Biochemist: A phenylalanine lies beside two methionines on our target, a DUF3861 domain-containing protein, forming a greasy patch in a site rich in lysine and arginine.

The target reads: MPPKTRKENCYRITIEDVNSEQDTGKTLQFEFQDREDLFKIVENLKQGSGLEESLATKVGVALRLLGPVMMANRKHALFVDFMPHFKAFMHNLKSTVKNAVKDK

The starting minibinder, 88 residues long, reads: MKEKFKKHEKLYLKATQAAFDLLKEEGVDDPESPDDVMLSTDFYPKILHDYLERKGIFSDEEIDIIDDNYSDFKEFAETVAGIRAAQQ

Predicted complex (target, then binder):
Amino acid sequence: MPPKTRKENCYRITIEDVNSEQDTGKTLQFEFQDREDLFKIVENLKQGSGLEESLATKVGVALRLLGPVMMANRKHALFVDFMPHFKAFMHNLKSTVKNAVKDK
Amino acid sequence: MKEKFKKHEKLYLKATQAAFDLLKEEGVDDPESPDDVMLSTDFYPKILHDYLERKGIFSDEEIDIIDDNYSDFKEFAETVAGIRAAQQ
């Protein structure tokens, strides 16, 4: 019996070097899946993080790319000592955004 | 407890307990900690989903309901963890 397919959003990221006018291999493209609505997360951070919108966008995208990697590998030498700090960071971030929504 | 959870409340409780069991099996110090539940449900949903299937106490339909309503389930699980932490 085939495994049951998860319902996930699928996103594509393309990074281009905007200082180049040549159509070369200077692009990086990859896809990732995430159950979260990335656009809604970024909008919530813009509204509630206290960061300027471009910074909130960077943080939101970075968290959805890095967070699952760290959780899946939380005992790896790269991440194990960082995980308590990541937990504290996420606690504060979610609390900050939640409080900003309440104040509106 | 919010009204939006009541349609599937019994299932969400069962799945929340399974999430606590998964965290315990993975060696989390406090498997019912709201912050550990938040990290698990926010960033670890594939592992949790695979665990629910492996445990064998959920029907395919029940797993579909959790998948279809994952945002509500996530909030429910964090709420239960918060309530239990406050009762200690």

How should we read the comparisons?

Structural biologist: Every structure and outcome here is a computed prediction, with no measurement behind it. Mutations are always in the binder, and each variant is compared with the parent sequence, the best design so far.

Biochemist: Take Glu26 to Ser with Asp35 to Glu. Glu26 forms a salt bridge with target Arg74, while Asp35 rests against target Lys87 and hydrogen-bonds to His91.

Structural biologist: The variant comes out behind in the prediction, with no reliable binding pose. Serine gives up a charge and glutamate adds length, so either could disturb those polar contacts.

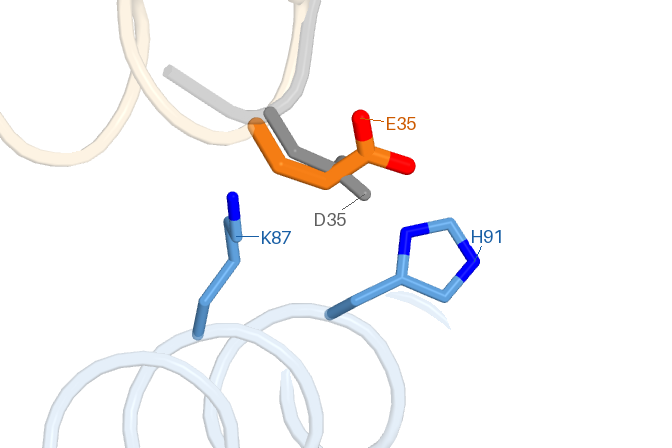
Asp35 to Glu near target Lys87 and His91, with the old side chain gray, the new one orange and target residues blue. These views use one predicted model apiece and draw its polar contacts as dashes; the text follows the consensus of the predictions, so the two can differ.

Biochemist: What about Met38 to Gln, Leu39 to Phe and Glu78 to Tyr? Met38 touches target Met90 and Lys94, Leu39 nestles among target Met71, Phe86, Lys87 and Met90, and Glu78 grazes target Lys94.

Structural biologist: Computed binding goes down, and the pose is uncertain. Phenylalanine may crowd the leucine's space, though its effect isn't isolated.

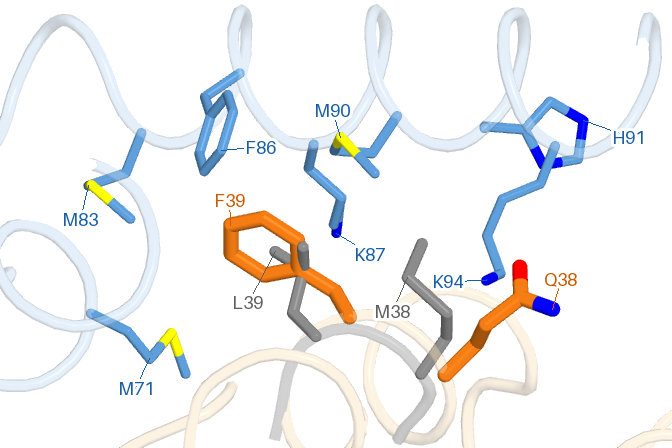
Leu39 to Phe and Met38 to Gln near target Met71, Phe86, Met90 and Lys94.

Biochemist: And His49 to Tyr, Asp64 to Gln and Gly82 to Glu? His49 leans on target Arg6, Asp64 pairs with target Lys4, and Gly82 has no steady partner.

Structural biologist: This is a better predicted binder and becomes the parent sequence. Tyr49 still meets Arg6, Gln64 only brushes target Thr5 and Arg6, and binder Asp67 gains a hydrogen bond to the backbone of target Lys7. That bond, or the broader ring against arginine, may outweigh the lost salt bridge.

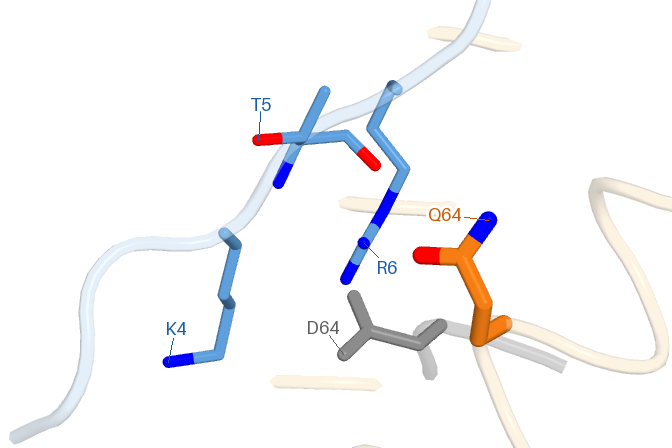
Asp64 to Gln near target Lys4, Thr5 and Arg6.

Biochemist: Consider Glu26 to Gln, Asp35 to Lys and Met38 to Ile. Glu26 now only skims target Arg74 and Lys75, Asp35 bonds to target His91, and Met38 spans target Met90 and Lys94.

Structural biologist: Computed binding drops sharply. Gln26 makes a backbone hydrogen bond with Lys75, but Lys35 loses the His91 bond and Ile38 loses Met90. A positive charge beside target Lys87 probably adds repulsion.

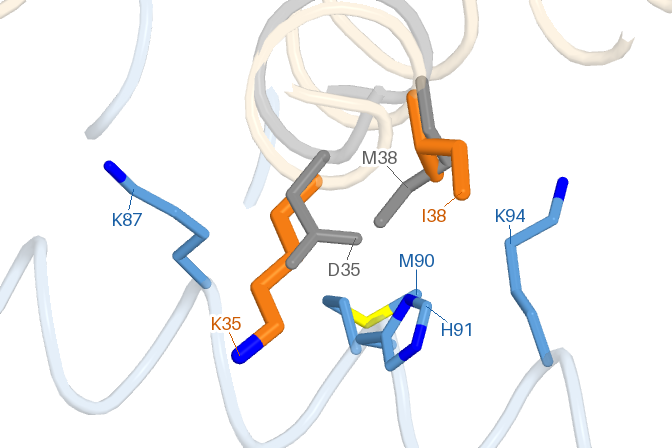
Asp35 to Lys and Met38 to Ile near target Lys87, Met90, His91 and Lys94.

Biochemist: How does Leu39 to Tyr with Asp67 to Glu fare? Leu39 occupies the greasy patch, and Asp67 links the target's Lys7 backbone and Arg35.

Structural biologist: It falls far behind in the prediction, without a dependable placement. Tyrosine may be too bulky for the patch, and glutamate may overshoot the aspartate's partners.

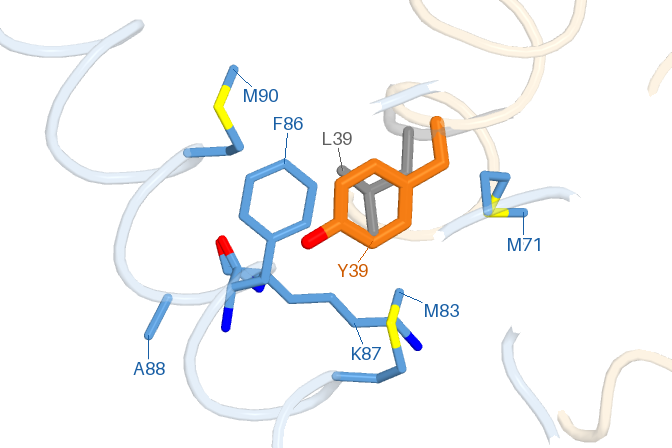
Leu39 to Tyr near target Met71, Phe86, Lys87 and Met90.

Biochemist: Then Phe43 to Leu with Gln64 to Met? Phe43 contacts target Arg64, Gly67, Pro68, Met71, Phe86 and Met90, while Gln64 brushes target Thr5 and Arg6.

Structural biologist: That is a poorer predicted binder. Leu43 loses Arg64, Pro68 and Met90, binder Leu39 slips off Phe86, and Met64 finds no steady partner. Neighboring binder residues pick up Arg64 and Pro68, but leucine probably underfills the ring's space.

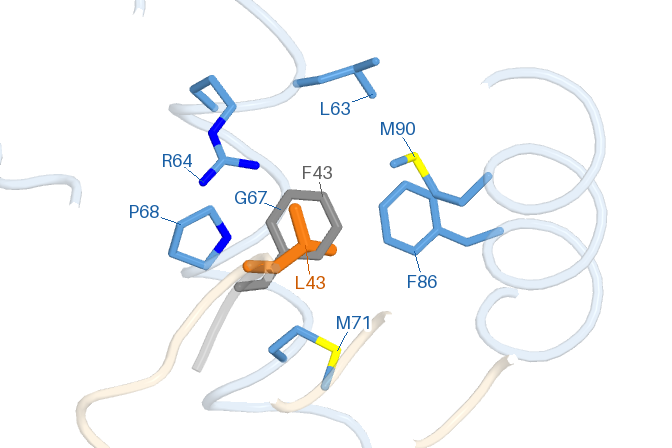
Phe43 to Leu near target Arg64, Pro68, Met71, Phe86 and Met90.

Biochemist: What of Glu26 to Asp and Asp68 to Gln? Glu26 skims target Arg74 and Lys75, and Asp68 pairs with target Lys7.

Structural biologist: Computed binding goes up, and both mutations carry forward. Asp26 makes a backbone hydrogen bond with Lys75, and Gln68 trades its position's salt bridge for one with Lys7. Exposed charge pairs compete with water, so that trade may cost little.

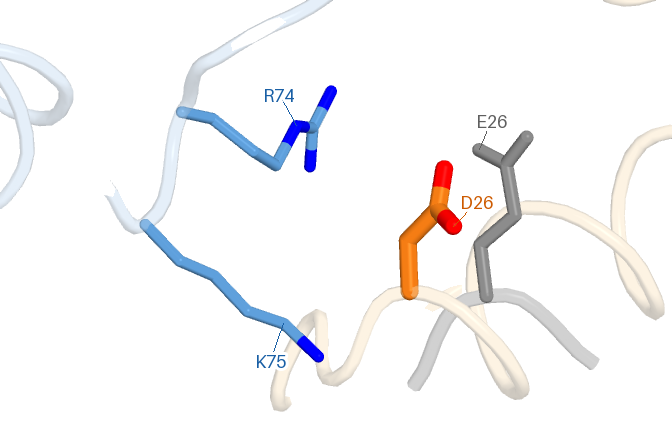
Glu26 to Asp near target Arg74 and Lys75.

Biochemist: Next, Leu39 to Glu, Lys46 to His and Tyr70 to Gln. Leu39 sits in the patch, Lys46 grazes target Glu8, and Tyr70 lies against target Arg35.

Structural biologist: These are predicted to destabilize the complex greatly, and no clear pose emerges. Burying a charge among methionines and phenylalanine is the likeliest cost.

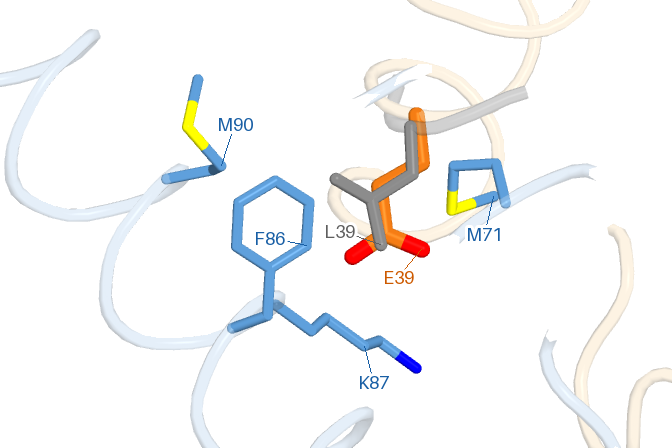
Leu39 to Glu near target Met71, Phe86, Lys87 and Met90.

Biochemist: And Leu23 to Ala with Asp35 to Glu? Leu23 just reaches target Arg74, and Asp35 bonds to target His91.

Structural biologist: The variant is a much poorer predicted binder. Ala23 loses contact, and Glu35 stays against target Lys87 and His91 without the hydrogen bond. Length may matter as well as charge here, though alanine could also loosen the binder's fold.

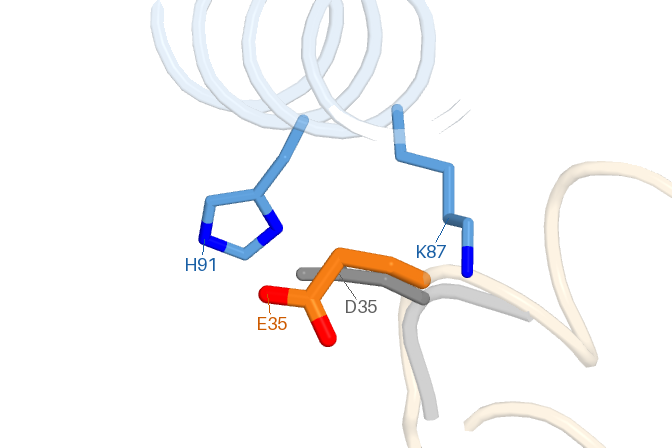
Asp35 to Glu near target Lys87 and His91.

Biochemist: What happens with Ser40 to Phe and Phe43 to Met? Ser40 grazes target Met71, and Phe43 covers the patch.

Structural biologist: Predicted binding is about level, so the parent sequence stays. Met43 loses target Arg64 and Pro68, while Phe40 settles against target Met71 and Arg74, and binder Asp26 pairs with target Lys75. Gains and losses may cancel.

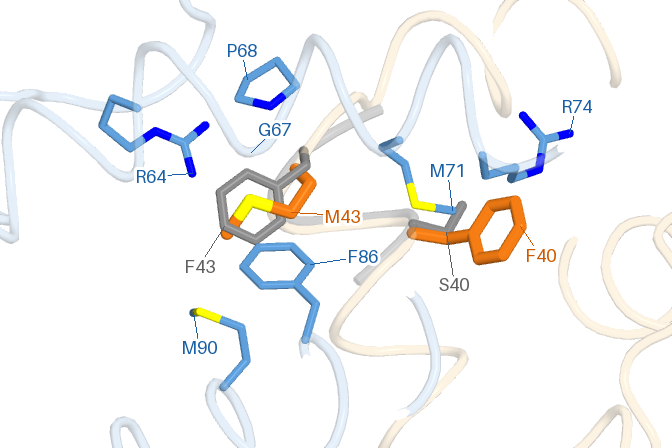
Phe43 to Met and Ser40 to Phe near target Pro68, Met71, Arg74 and Phe86.

Biochemist: How about Gly27 to Asn with Asp35 to Asn? Gly27, in a loop, brushes target Lys75, and Asp35 meets target Lys87 and His91.

Structural biologist: Computed binding falls steeply, leaving no trustworthy pose. Asn35 keeps the size but lacks the charge that presumably suits Lys87, and losing glycine may strain the loop.

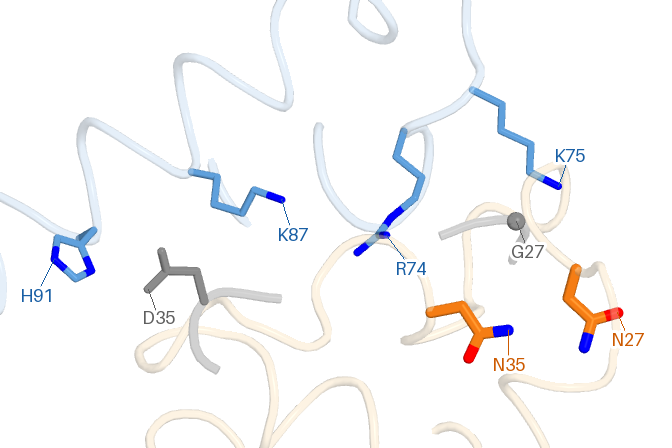
Asp35 to Asn and Gly27 to Asn, overlaid on the earlier pose, near target Lys75, Lys87 and His91.

Biochemist: Take Val28 to Ile and Glu53 to His. Val28 skims target Arg74, and Glu53 forms salt bridges with target Lys4 and Arg6.

Structural biologist: The prediction puts this far behind and cannot place the binder reliably. A mostly neutral histidine would be a weak substitute for an acid beside that positive loop.

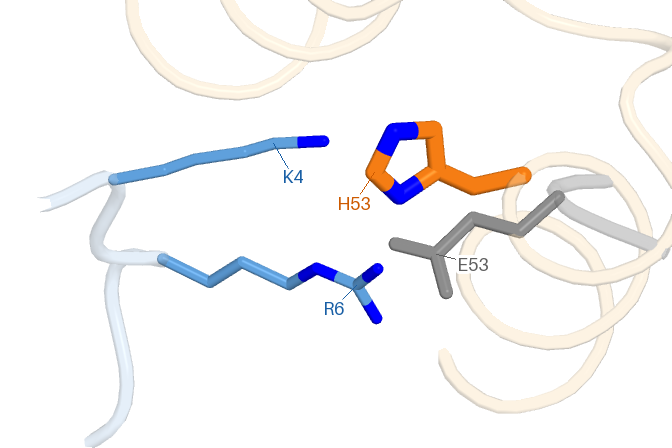
Glu53 to His, overlaid on the earlier pose, near target Lys4 and Arg6.

Biochemist: And Val28 to Asp with Asp42 to Asn? Val28 lies by target Arg74. Asp42 pairs with target Lys94 and has a backbone hydrogen bond with Arg64, but sits near the target's negative Glu36.

Structural biologist: Predicted binding is much weaker, with the pose unresolved. Losing the Lys94 pairing may outweigh any relief from repulsion, though Asp28 could also be responsible.

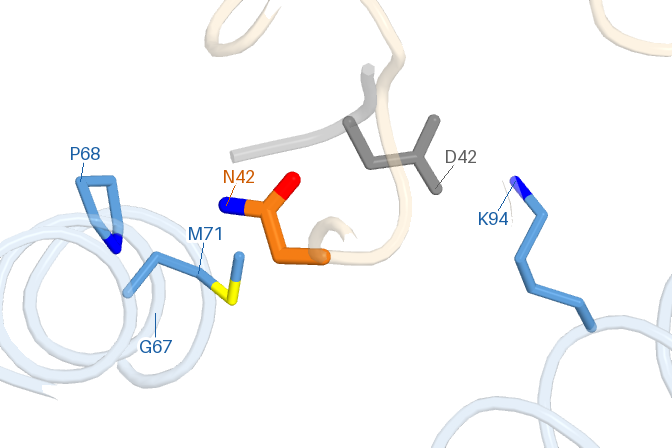
Asp42 to Asn, overlaid on the earlier pose, near target Pro68, Met71 and Lys94.

Biochemist: What about Asp26 back to Glu, with Ser40 to Leu? Asp26 has its backbone bond with target Lys75, and Ser40 grazes target Met71.

Structural biologist: The pair is predicted to stabilize the complex and enters the parent sequence. Glu26 forms a salt bridge with target Arg74, while Leu40 still only grazes Met71. Since glutamate hardly engages Arg74 in an earlier parent sequence, its value probably depends on context, perhaps on leucine steadying the helix.

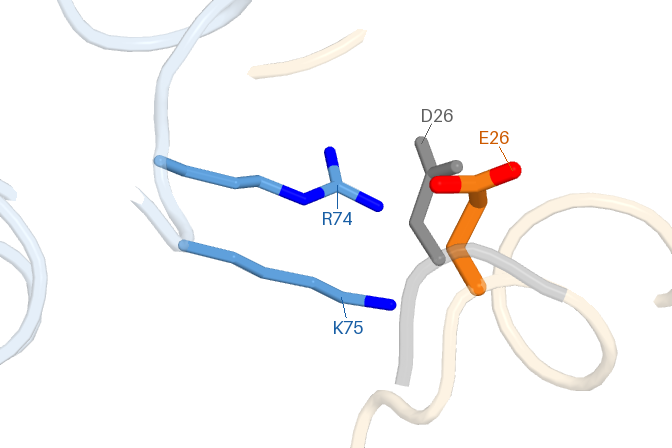
Asp26 to Glu near target Arg74 and Lys75.

Biochemist: Consider Asp35 to Lys, Phe43 to Gln and Asp60 to Glu. Asp35 bonds to target His91, Phe43 fills the patch, and Asp60 pairs with target Lys4.

Structural biologist: This is a far poorer predicted binder, with no convincing pose. Lysine beside target Lys87 and a polar amide in the greasy patch are both plausible causes.

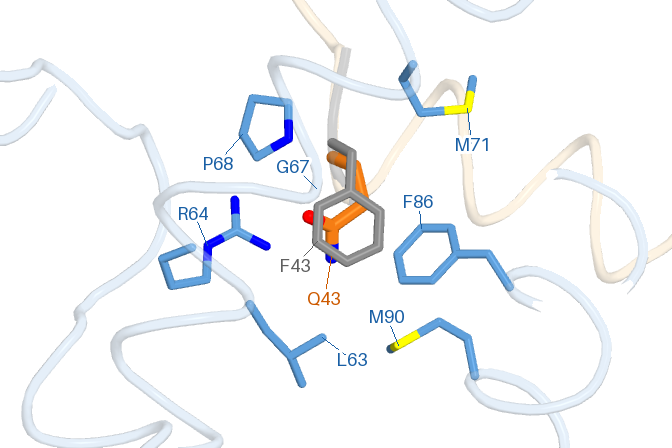
Phe43 to Gln, overlaid on the earlier pose, near target Gly67, Met71, Phe86 and Met90.

Biochemist: Then Met38 to Gly, Tyr44 to Ala and Asp60 to Glu? Met38 touches target Met90 and Lys94, Tyr44 covers target Met71 and Ala72, and Asp60 pairs with target Lys4.

Structural biologist: The variant comes out ahead in the prediction and becomes the parent sequence. Gly38 scarcely reaches Lys94, which now pairs with binder Glu78. Ala44 keeps Met71, and Glu60 switches to target Arg6. The new salt bridges may repay the lost packing.

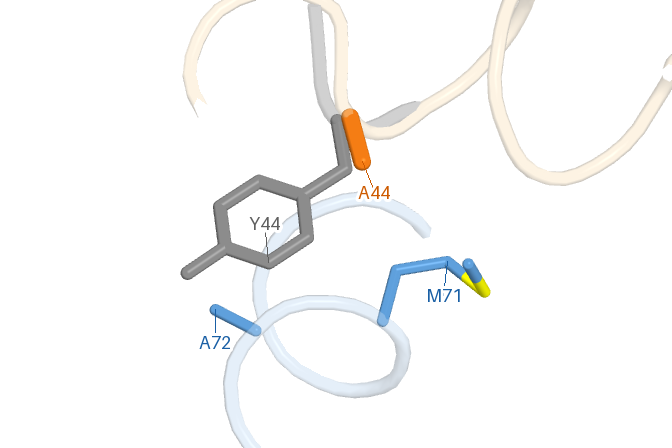
Tyr44 to Ala near target Met71 and Ala72.

Biochemist: How do Tyr49 to Asp and Tyr70 to Gln compare? The rings lie against target Arg6 and Arg35, respectively.

Structural biologist: Computed binding goes down. Asp49 pairs with both arginines, but Gln70 hardly meets Arg35, and binder Asp67, while gaining a salt bridge to Arg6, loses its backbone hydrogen bonds with target Lys7 and Arg35. Extra charge pairs apparently don't replace those bonds and rings.

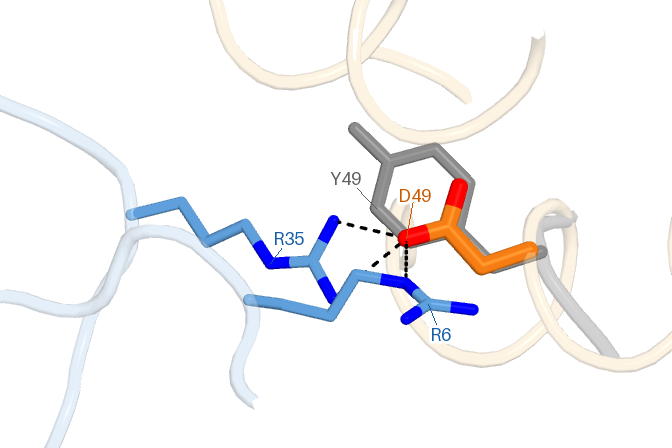
Tyr49 to Asp near target Arg6 and Arg35.

Biochemist: What of Asp42 to Tyr, Lys46 to Asn and Ile47 to Glu? Asp42 pairs with target Lys94, Lys46 has no steady partner, and Ile47 skims target Met71, Ala72 and Arg74.

Structural biologist: They are predicted to destabilize the complex severely. Tyr42 rests on target Met90 and Lys94, Asn46 hydrogen-bonds with target Arg35 and Glu36, and Glu47 brushes both. Binder Ala44 loses Met71, and the salt bridges from binder positions 42 and 60 disappear, which probably outweighs the gains.

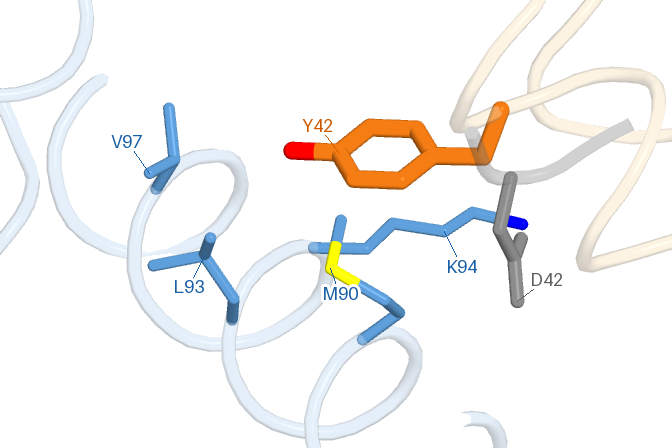
Asp42 to Tyr, with the old binder overlaid on the new pose, near target Met90 and Lys94.

Biochemist: And Asp35 to Phe with Glu60 to Ser? Asp35 bonds to target His91, and Glu60 pairs with target Arg6.

Structural biologist: That lands far behind in the prediction. Phe35 touches target Lys87 and His91 without the hydrogen bond, and Ser60 loses contact. Both missing acids may contribute.

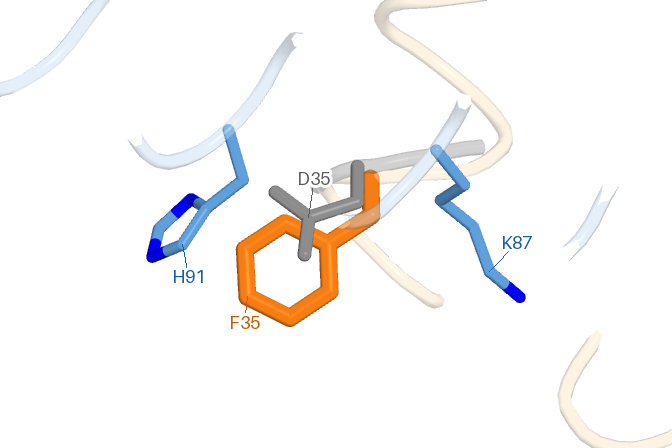
Asp35 to Phe near target Lys87 and His91.

Biochemist: Which design leads overall?

Structural biologist: The one carrying Met38 to Gly, Ser40 to Leu, Tyr44 to Ala, His49 to Tyr, Asp60 to Glu, Asp64 to Gln, Asp68 to Gln and Gly82 to Glu. It is a far better predicted binder than the start, with a confidently modelled interface.

Its sequence is: MKEKFKKHEKLYLKATQAAFDLLKEEGVDDPESPDDVGLLTDFAPKILYDYLERKGIFSEEEIQIIDQNYSDFKEFAETVAEIRAAQQ

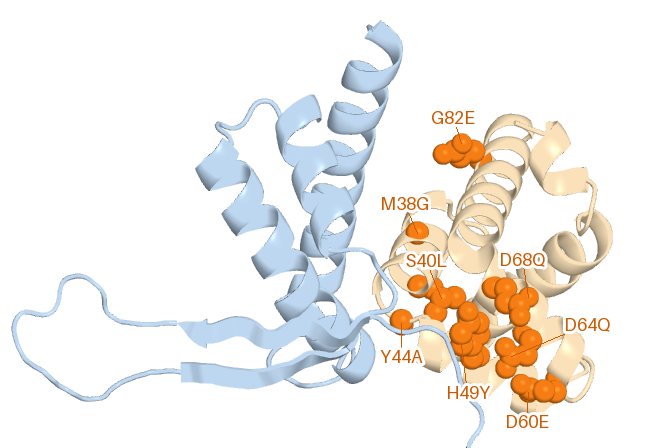
The final complex, with the target pale blue, the binder pale orange and side chains that differ from the start as orange spheres.

Biochemist: So what does this target want from a binder?

Structural biologist: The predictions favor a hydrophobic center, with binder Leu39 and Phe43 against target Met71, Phe86 and Met90. Around it they favor well-placed acids: Asp35 at target His91 and Lys87, Asp42 at target Lys94, Glu53 and Glu60 at target Arg6, and Asp67 at target Arg35 and the Lys7 backbone. Tyrosines at binder positions 49 and 70 appear to suit the arginines, while 38 and 44 can be small.

Because the mutations come in groups, each preference is an inference. Still, the predictions disfavor variants that put a ring or charge at binder position 39, put leucine or glutamine at 43, remove the acid at 42 or 53, or replace Asp35, even with glutamate.